The target is a phospholipid transport system transporter-binding protein from Marinobacter, or possibly one domain of it.

Target sequence: MALAAAATAEVIQDGPVLRVRGVLDVAGAMAVRASGEALIRAGSGPLTIDLGESPVAHSAALSLFLCWQRCAQSQQRPLNFVEVGESLRSLASLSGVDHYLSGFTAESH

The binder, a 65-residue minibinder, starts as: MDWDKLMMLMIQYEQSKDPEEKEKLLKQIMKFIVEELEDPDDFFELAQKVLAQAQKMLLEMEQNN

A model of the two together, with the target as the first chain:
Amino acid sequence: MALAAAATAEVIQDGPVLRVRGVLDVAGAMAVRASGEALIRAGSGPLTIDLGESPVAHSAALSLFLCWQRCAQSQQRPLNFVEVGESLRSLASLSGVDHYLSGFTAESH
Amino acid sequence: MDWDKLMMLMIQYEQSKDPEEKEKLLKQIMKFIVEELEDPDDFFELAQKVLAQAQKMLLEMEQNN
Repeated sequence: MALAAAATAEVIQDGPVLRVRGVLDVAGAMAVRASGEALIRAGSGPLTIDLGESPVAHSAALSLFLCWQRCAQSQQRPLNFVEVGESLRSLASLSGVDHYLSGFTAESH
Repeated sequence: MDWDKLMMLMIQYEQSKDPEEKEKLLKQIMKFIVEELEDPDDFFELAQKVLAQAQKMLLEMEQNN
């Protein structure tokens, strides 16, 4: 990725998985929004967003994920989030955003 | 896009002193943004600002327990 030396965030595709790395503050989320949307538009079928390599997220991360969800929905691609931290999940629940983002609610499996 | 409705909800959120009302208004504001706001730059910017208010509210609720 071209931003490795000063990277605040990046998104990398690994088949059906988009891996998010780095800090998703306002600047980081802005830096990767278009890249993630381009990856979503470039393919078809379900995508999984893996947050396991991203540190504790800020409110900007949820805004970013909503942007990606809108893009995925316009492409008719199901988007599922995994490795969602508890703090992000609580924020999504309080704001009602969890209704739009698969993987942000607790599930019995 | 009904900017007047969104503005009214945001004003009501800021003026409310009832935590339950603020949470309901917050959810209504986010629903409106997610479902109605078309411009992607406006969407990111406005959503993150409202979610920042939600994060502040969540921290206050956790500290007051």

The site is mostly helical. It takes in the target's Val26 to Arg33, Ala57 to Arg70 and Ser87 to Tyr100, which face the binder's second and third helices. Every structure and outcome here comes from computation, not measurement.

Each round mutates the binder and is compared with the reference, the best design so far. Mutated positions are always the binder's, and the residues they contact are the target's.

Problem: Ala47 grazes Ser63, while Gln48 rests against Val26 and Ala60 and makes a backbone hydrogen bond with Ser63. What does p.Ala47Phe/p.Gln48Leu do?

Solution: It is predicted to destabilize the complex greatly. Phe47 reaches Ser63 and Leu66, and Leu48 keeps its neighbours without the hydrogen bond. The salt bridge from binder Asp41 to target Arg33 disappears, perhaps because the bulky ring displaces the helix.

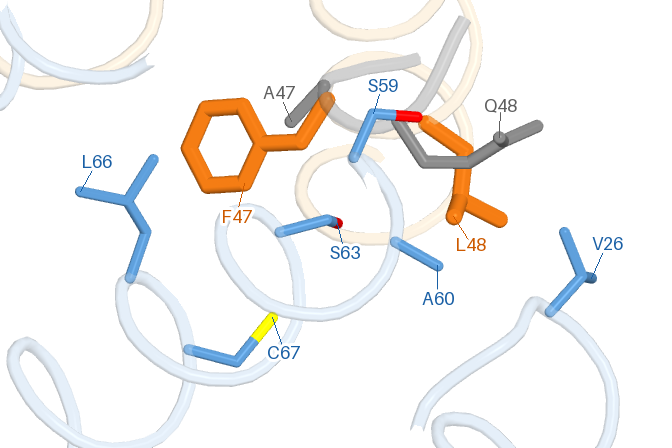
Close-up of p.Ala47Phe/p.Gln48Leu near Val26, Ser63 and Leu66, with old side chains gray, new ones orange and target residues blue. Each close-up shows one of several predicted models, with close polar atoms joined by dashes; the text goes by what most predictions agree on, which may be fewer bonds.

Problem: Phe44 nestles among Ala29, Met30, Arg33, Ser63, Leu64 and Cys67, and Leu51 meets Ser59, Leu62 and Ser63. How does p.Phe44Leu/p.Leu51Ala fare?

Solution: Predicted affinity is far lower, and the binder cannot be placed reliably. Both side chains shrink, probably leaving hydrophobic space unfilled.

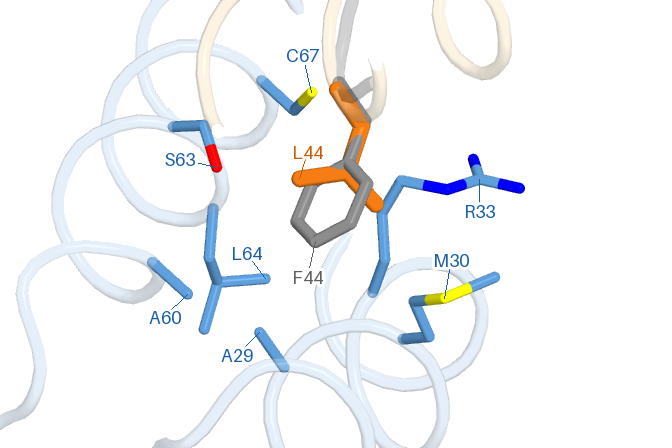
Position 44 with p.Phe44Leu, among the target's Ala29, Met30, Leu64 and Cys67.

Problem: Lys27 lies along Leu94, Ser95 and Gly96, and Leu58 against Ser90, Leu91 and Leu94. What follows from p.Lys27Tyr/p.Leu58Tyr?

Solution: The modelled interaction gets weaker. Tyr27 touches Gly96 and His99, and Tyr58 touches Ser87 and Ser90. Both leave the target's Leu94, as does binder Leu26, suggesting that the rings disrupt packing around it.

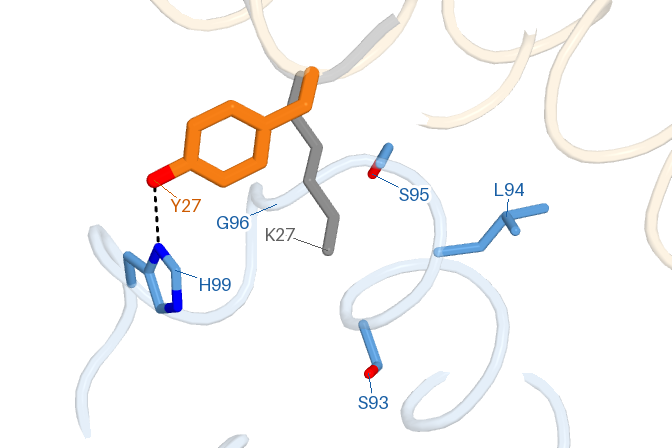
The p.Lys27Tyr mutation beside the target's Leu94, Gly96 and His99.

Problem: Asp41 forms a salt bridge with Arg33, and Ala47 just reaches Ser63. What happens with p.Asp41Leu/p.Ala47Leu?

Solution: The variant is predicted to bind far worse, with no trustworthy placement. Leucine cannot pair with arginine's charge, a plausible cost, though position 47 may contribute.

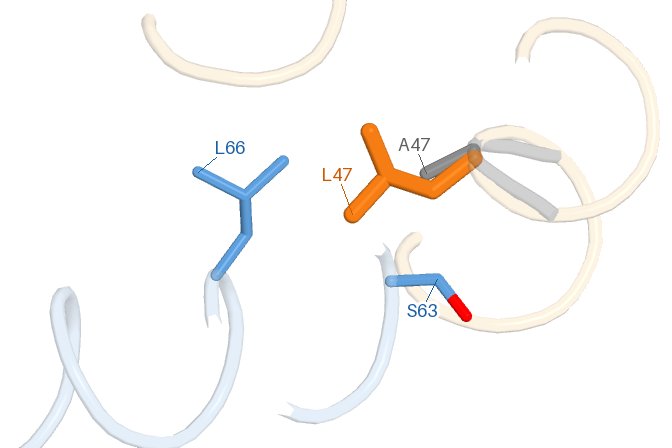
A view of p.Ala47Leu with the target's Ser63 and Leu66.

Problem: The binder's Met30 leans on Val97, and Asp41 pairs with Arg33. Where does p.Met30Arg/p.Asp41Glu lead?

Solution: Predicted affinity drops steeply, and the binding mode is uncertain. Arginine brings charge to a hydrophobic contact, while glutamate keeps the acid but lengthens its reach. Either could be responsible.

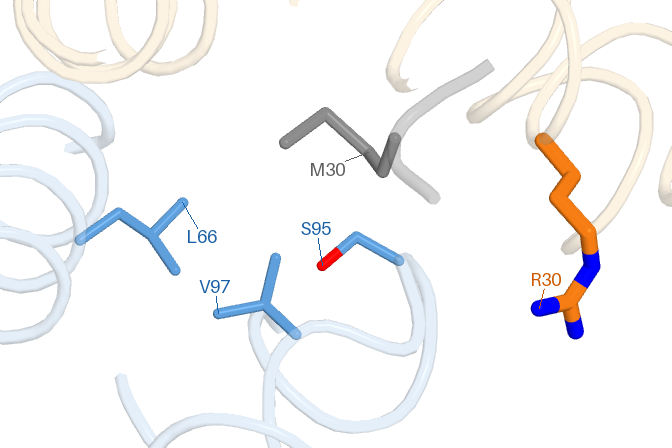
The p.Met30Arg variant laid onto the earlier design's pose, near Leu66, Ser95 and Val97.

Problem: Leu37, in a binder loop, has a backbone hydrogen bond with Arg70, and Gln48 contacts Val26, Ala60 and Ser63. What comes of p.Leu37Lys/p.Gln48Met?

Solution: Predicted affinity is about the same, so the reference stays. Lys37 only brushes Arg70, Met48 keeps its neighbours without the hydrogen bond, and binder Glu35 loses its bond to target Tyr100. New packing by binder Met30 and Ala47 may offset these losses.

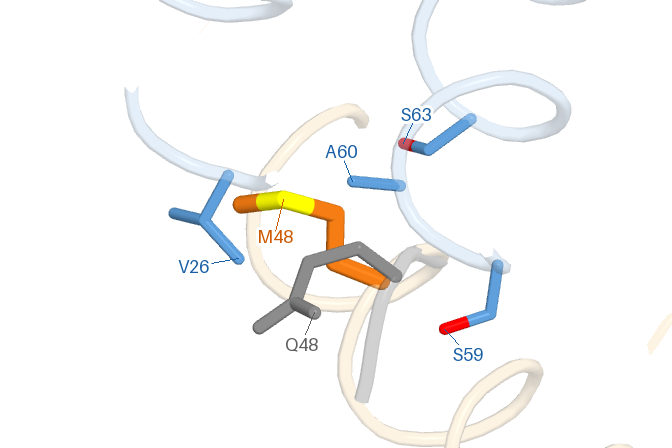
The p.Gln48Met mutation facing the target's Val26, Ala60 and Ser63.

Problem: Pro40 lightly touches Arg33, and Phe43 covers Leu66, Cys67 and Arg70. How does p.Pro40Asp/p.Phe43Met compare?

Solution: It is predicted to stabilize the complex, and both mutations enter the reference. Asp40 forms a salt bridge with Arg70, despite sitting near the target's like-charged Glu37. Met43 keeps the ring's partners, and binder Val34 gains a backbone hydrogen bond with Arg70. A better grip on that arginine is a likely explanation, though neither mutation is tested alone.

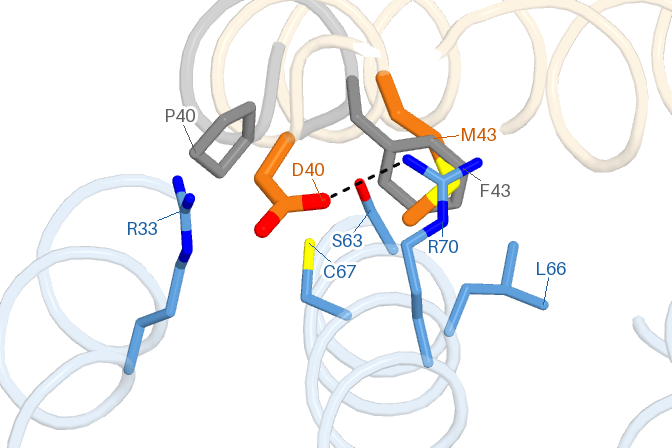
Both sites of p.Pro40Asp/p.Phe43Met, with the target's Arg33, Leu66, Cys67 and Arg70.

Problem: Leu37 has its backbone bond with Arg70, and Met43 now covers Leu66, Cys67 and Arg70. What does p.Leu37Tyr/p.Met43Asp bring?

Solution: The modelled interaction gets much weaker, leaving no dependable structure to inspect. Although an arginine is near, a short, charged aspartate probably suits the nonpolar Leu66 and Cys67 poorly. The tyrosine's share is unknown.

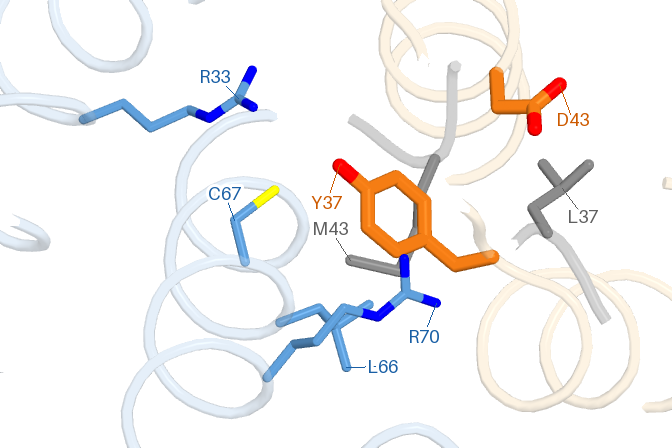
The p.Leu37Tyr/p.Met43Asp variant laid onto the earlier design's pose, near Leu66, Cys67 and Arg70.

Problem: Leu26 presses against Leu94 and Ser95, and Leu51 against Leu62. What is the effect of p.Leu26His/p.Leu51Met?

Solution: This design is predicted to bind much worse and has no clear position on the target. Polar histidine may be a poor partner for Leu94, and methionine may fit less snugly than branched leucine.

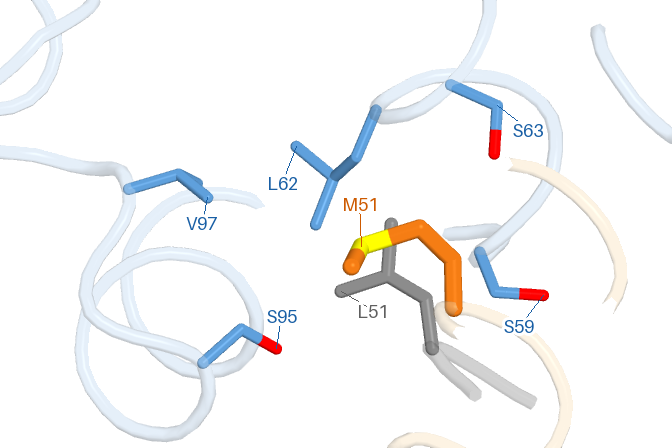
Position 51 with p.Leu51Met, near the target's Ser59, Leu62 and Ser63.

Problem: Asp40 pairs with Arg70 close to the target's Glu37, and Phe44 occupies the pocket around Ala29, Leu64 and Cys67. What about p.Asp40Gln/p.Phe44His?

Solution: Predicted affinity is far lower, and the modelled arrangement is unreliable. Glutamine removes the like-charge repulsion but also the salt bridge. Histidine, like leucine earlier, is smaller than phenylalanine and may underfill the pocket.

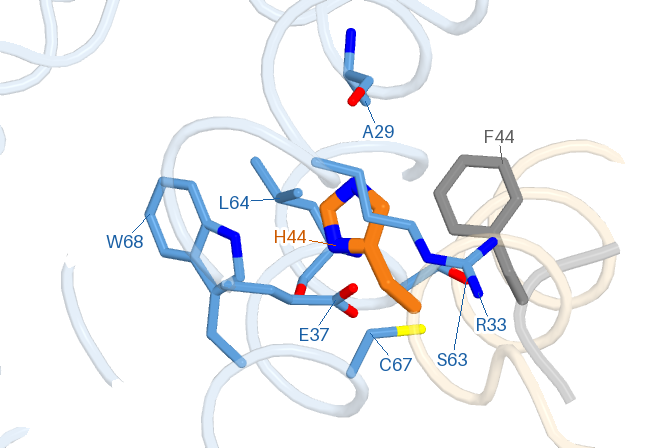
The p.Phe44His change laid onto the earlier design's pose, near Ala29, Arg33, Leu64 and Cys67.

Problem: The binder's Met30 now rests on Ser95, and Met61 skims Leu94. How does p.Met30Phe/p.Met61Phe turn out?

Solution: It is predicted to destabilize the complex. Phe30 touches Ser95 and Val97, Phe61 finds no lasting partner, and binder Leu51 adds Ser59 and Leu91. With packing mostly gained, the contacts do not explain the decline.

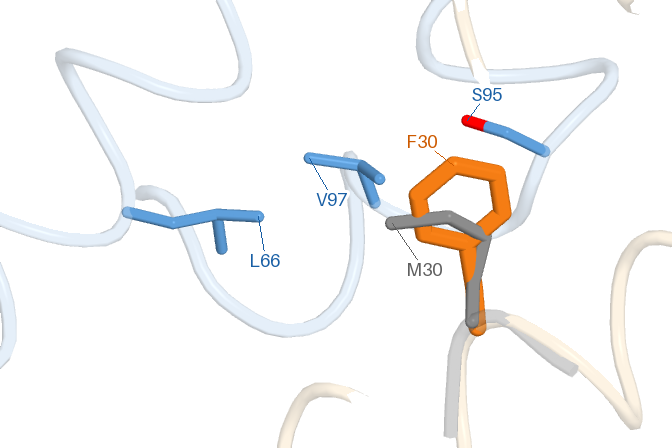
The binder's p.Met30Phe beside the target's Leu66, Ser95 and Val97.

Problem: Ala47 grazes Ser63 and Leu66, while Leu58 spans Ser90, Leu91 and Leu94. What results from p.Ala47Leu/p.Leu58Phe?

Solution: The modelled interaction gets weaker. Leu47 settles against Ser63 and Leu66, but Phe58 retains only Leu94. As with tyrosine, a ring at 58 loses Leu91, suggesting that leucine's shape fits better.

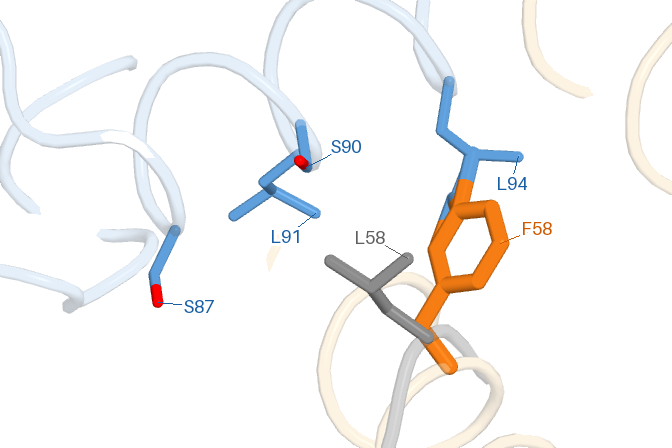
A view of p.Leu58Phe with the target's Ser90, Leu91 and Leu94.

Problem: Gln48 meets Val26 and Ala60 and hydrogen-bonds with Ser63, and Met57 touches Leu94. What does p.Gln48Leu/p.Met57Leu change?

Solution: Predicted affinity is higher, and this pair joins the reference. Leu48 lies against Val26, Ala60 and Ser63, Leu57 keeps Leu94, and binder Asp40 no longer crowds target Glu37. Leucine plausibly suits the nonpolar Val26 and Ala60, though the credit cannot be divided. Its success here points to Phe47 as the first round's likelier problem.

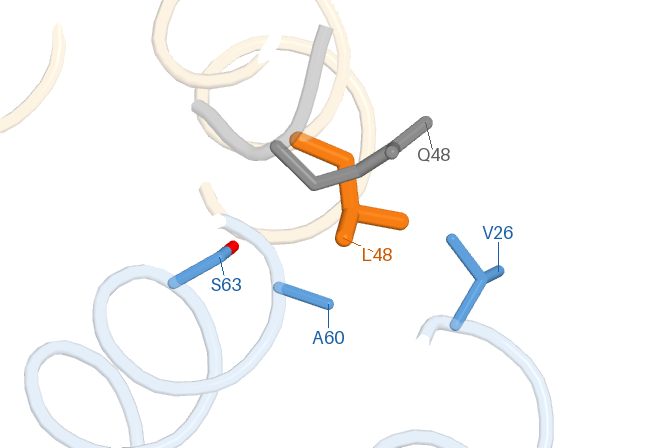
The p.Gln48Leu mutation facing the target's Val26, Ala60 and Ser63.

Problem: Lys27 runs along Leu94, Ser95 and Gly96, and Ala47 sits against Ser63. How does p.Lys27Gln/p.Ala47Leu do?

Solution: The modelled interaction is essentially unchanged, and the reference stands. Gln27 hydrogen-bonds to the backbone of Ser93 and Leu94, and Leu47 adds Leu66 and a backbone bond with Ser63. Meanwhile binder Met43 loses Leu66 and Phe44 loses its bond with Ser63, so gains and losses may cancel. Leu47 seems tolerable, casting suspicion on its partner mutations in earlier rounds.

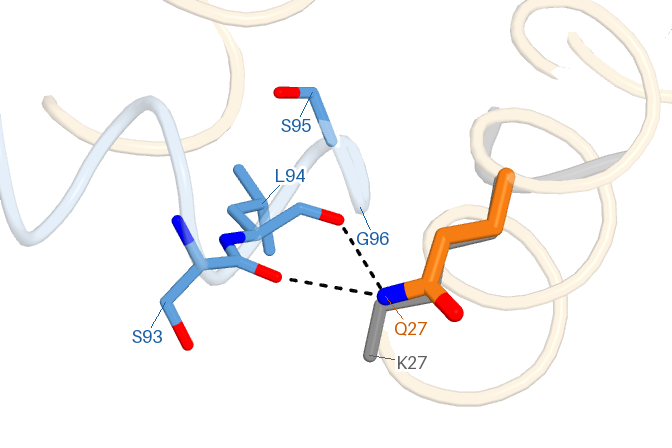
The p.Lys27Gln mutation along the target's Ser93 to Gly96.

Problem: Leu26 contacts Leu94 and Ser95, and Met43 contacts Leu66, Cys67 and Arg70. What happens with p.Leu26Tyr/p.Met43Gln?

Solution: The pair is predicted to destabilize the complex severely, and no convincing binding mode emerges. This echoes earlier rounds with a ring at 26 or a polar group at 43, and either may be unwelcome.

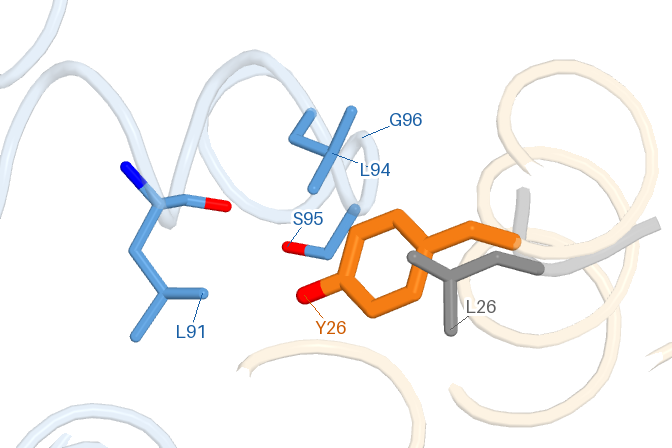
The p.Leu26Tyr change laid onto the earlier design's pose, near Leu91, Leu94 and Ser95.

Problem: Lys27 borders Leu94, Ser95 and Gly96, and Met43 lies over Leu66, Cys67 and Arg70. Where does p.Lys27Leu/p.Met43Phe lead?

Solution: The variant is predicted to bind worse. Leu27 touches only Ser95, perhaps lacking the reach of lysine or glutamine. Phe43 keeps methionine's partners, but binder Val34 loses the Arg70 bond that arrived in the round introducing Met43, hinting that the flexible side chain accommodates it better.

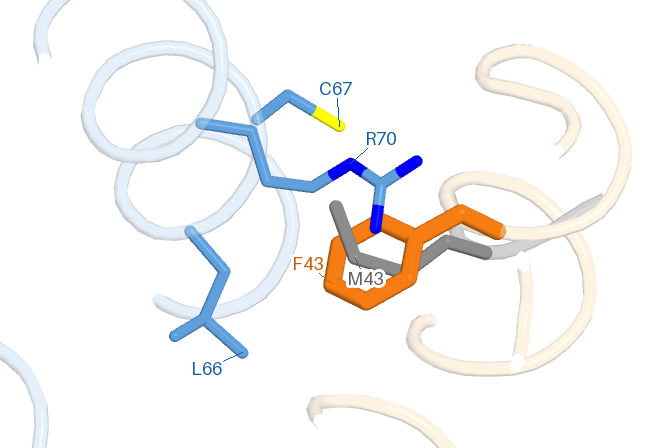
Position 43 with p.Met43Phe, against the target's Leu66, Cys67 and Arg70.

The best design overall carries p.Pro40Asp/p.Phe43Met/p.Gln48Leu/p.Met57Leu. It is predicted to bind far better than the start, with a confidently modelled interface.

Final sequence: MDWDKLMMLMIQYEQSKDPEEKEKLLKQIMKFIVEELEDDDDMFELALKVLAQAQKLLLEMEQNN

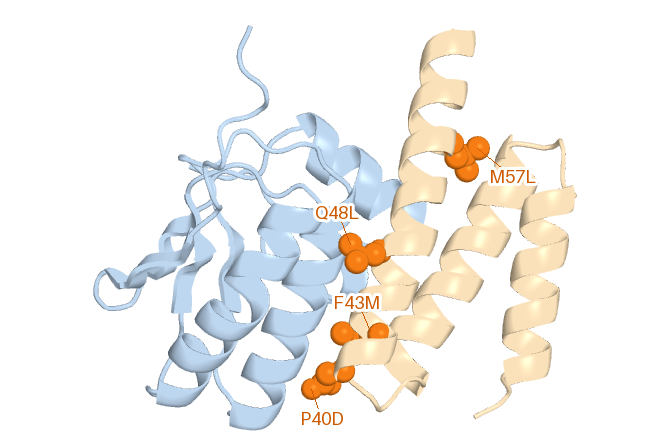
The whole final complex, with the target pale blue, the binder pale orange and side chains that differ from the start as orange spheres.

For this target, the predictions favor a closely fitted hydrophobic core with acids at its edge. Binder Phe44 fills the pocket around the target's Ala29, Met30, Leu64 and Cys67. Beside it, Met43 covers Leu66 and Cys67, Leu48 meets Val26 and Ala60, and Leu51 meets Leu62. Binder leucines 26, 57 and 58 gather around target Leu94, with lysine or glutamine alongside at 27. Binder Asp40 and Asp41 pair with target Arg70 and Arg33 respectively, while binder Glu35 and Gln55 hydrogen-bond with Tyr100 and Ser59.

The predictions disfavor smaller side chains at binder positions 44 and 51, polar ones at 43, replacement of either aspartate, and aromatic rings at 26, 27, 30, 47, 58 or 61. Because the mutations come in pairs, each of these single-position lessons remains an inference.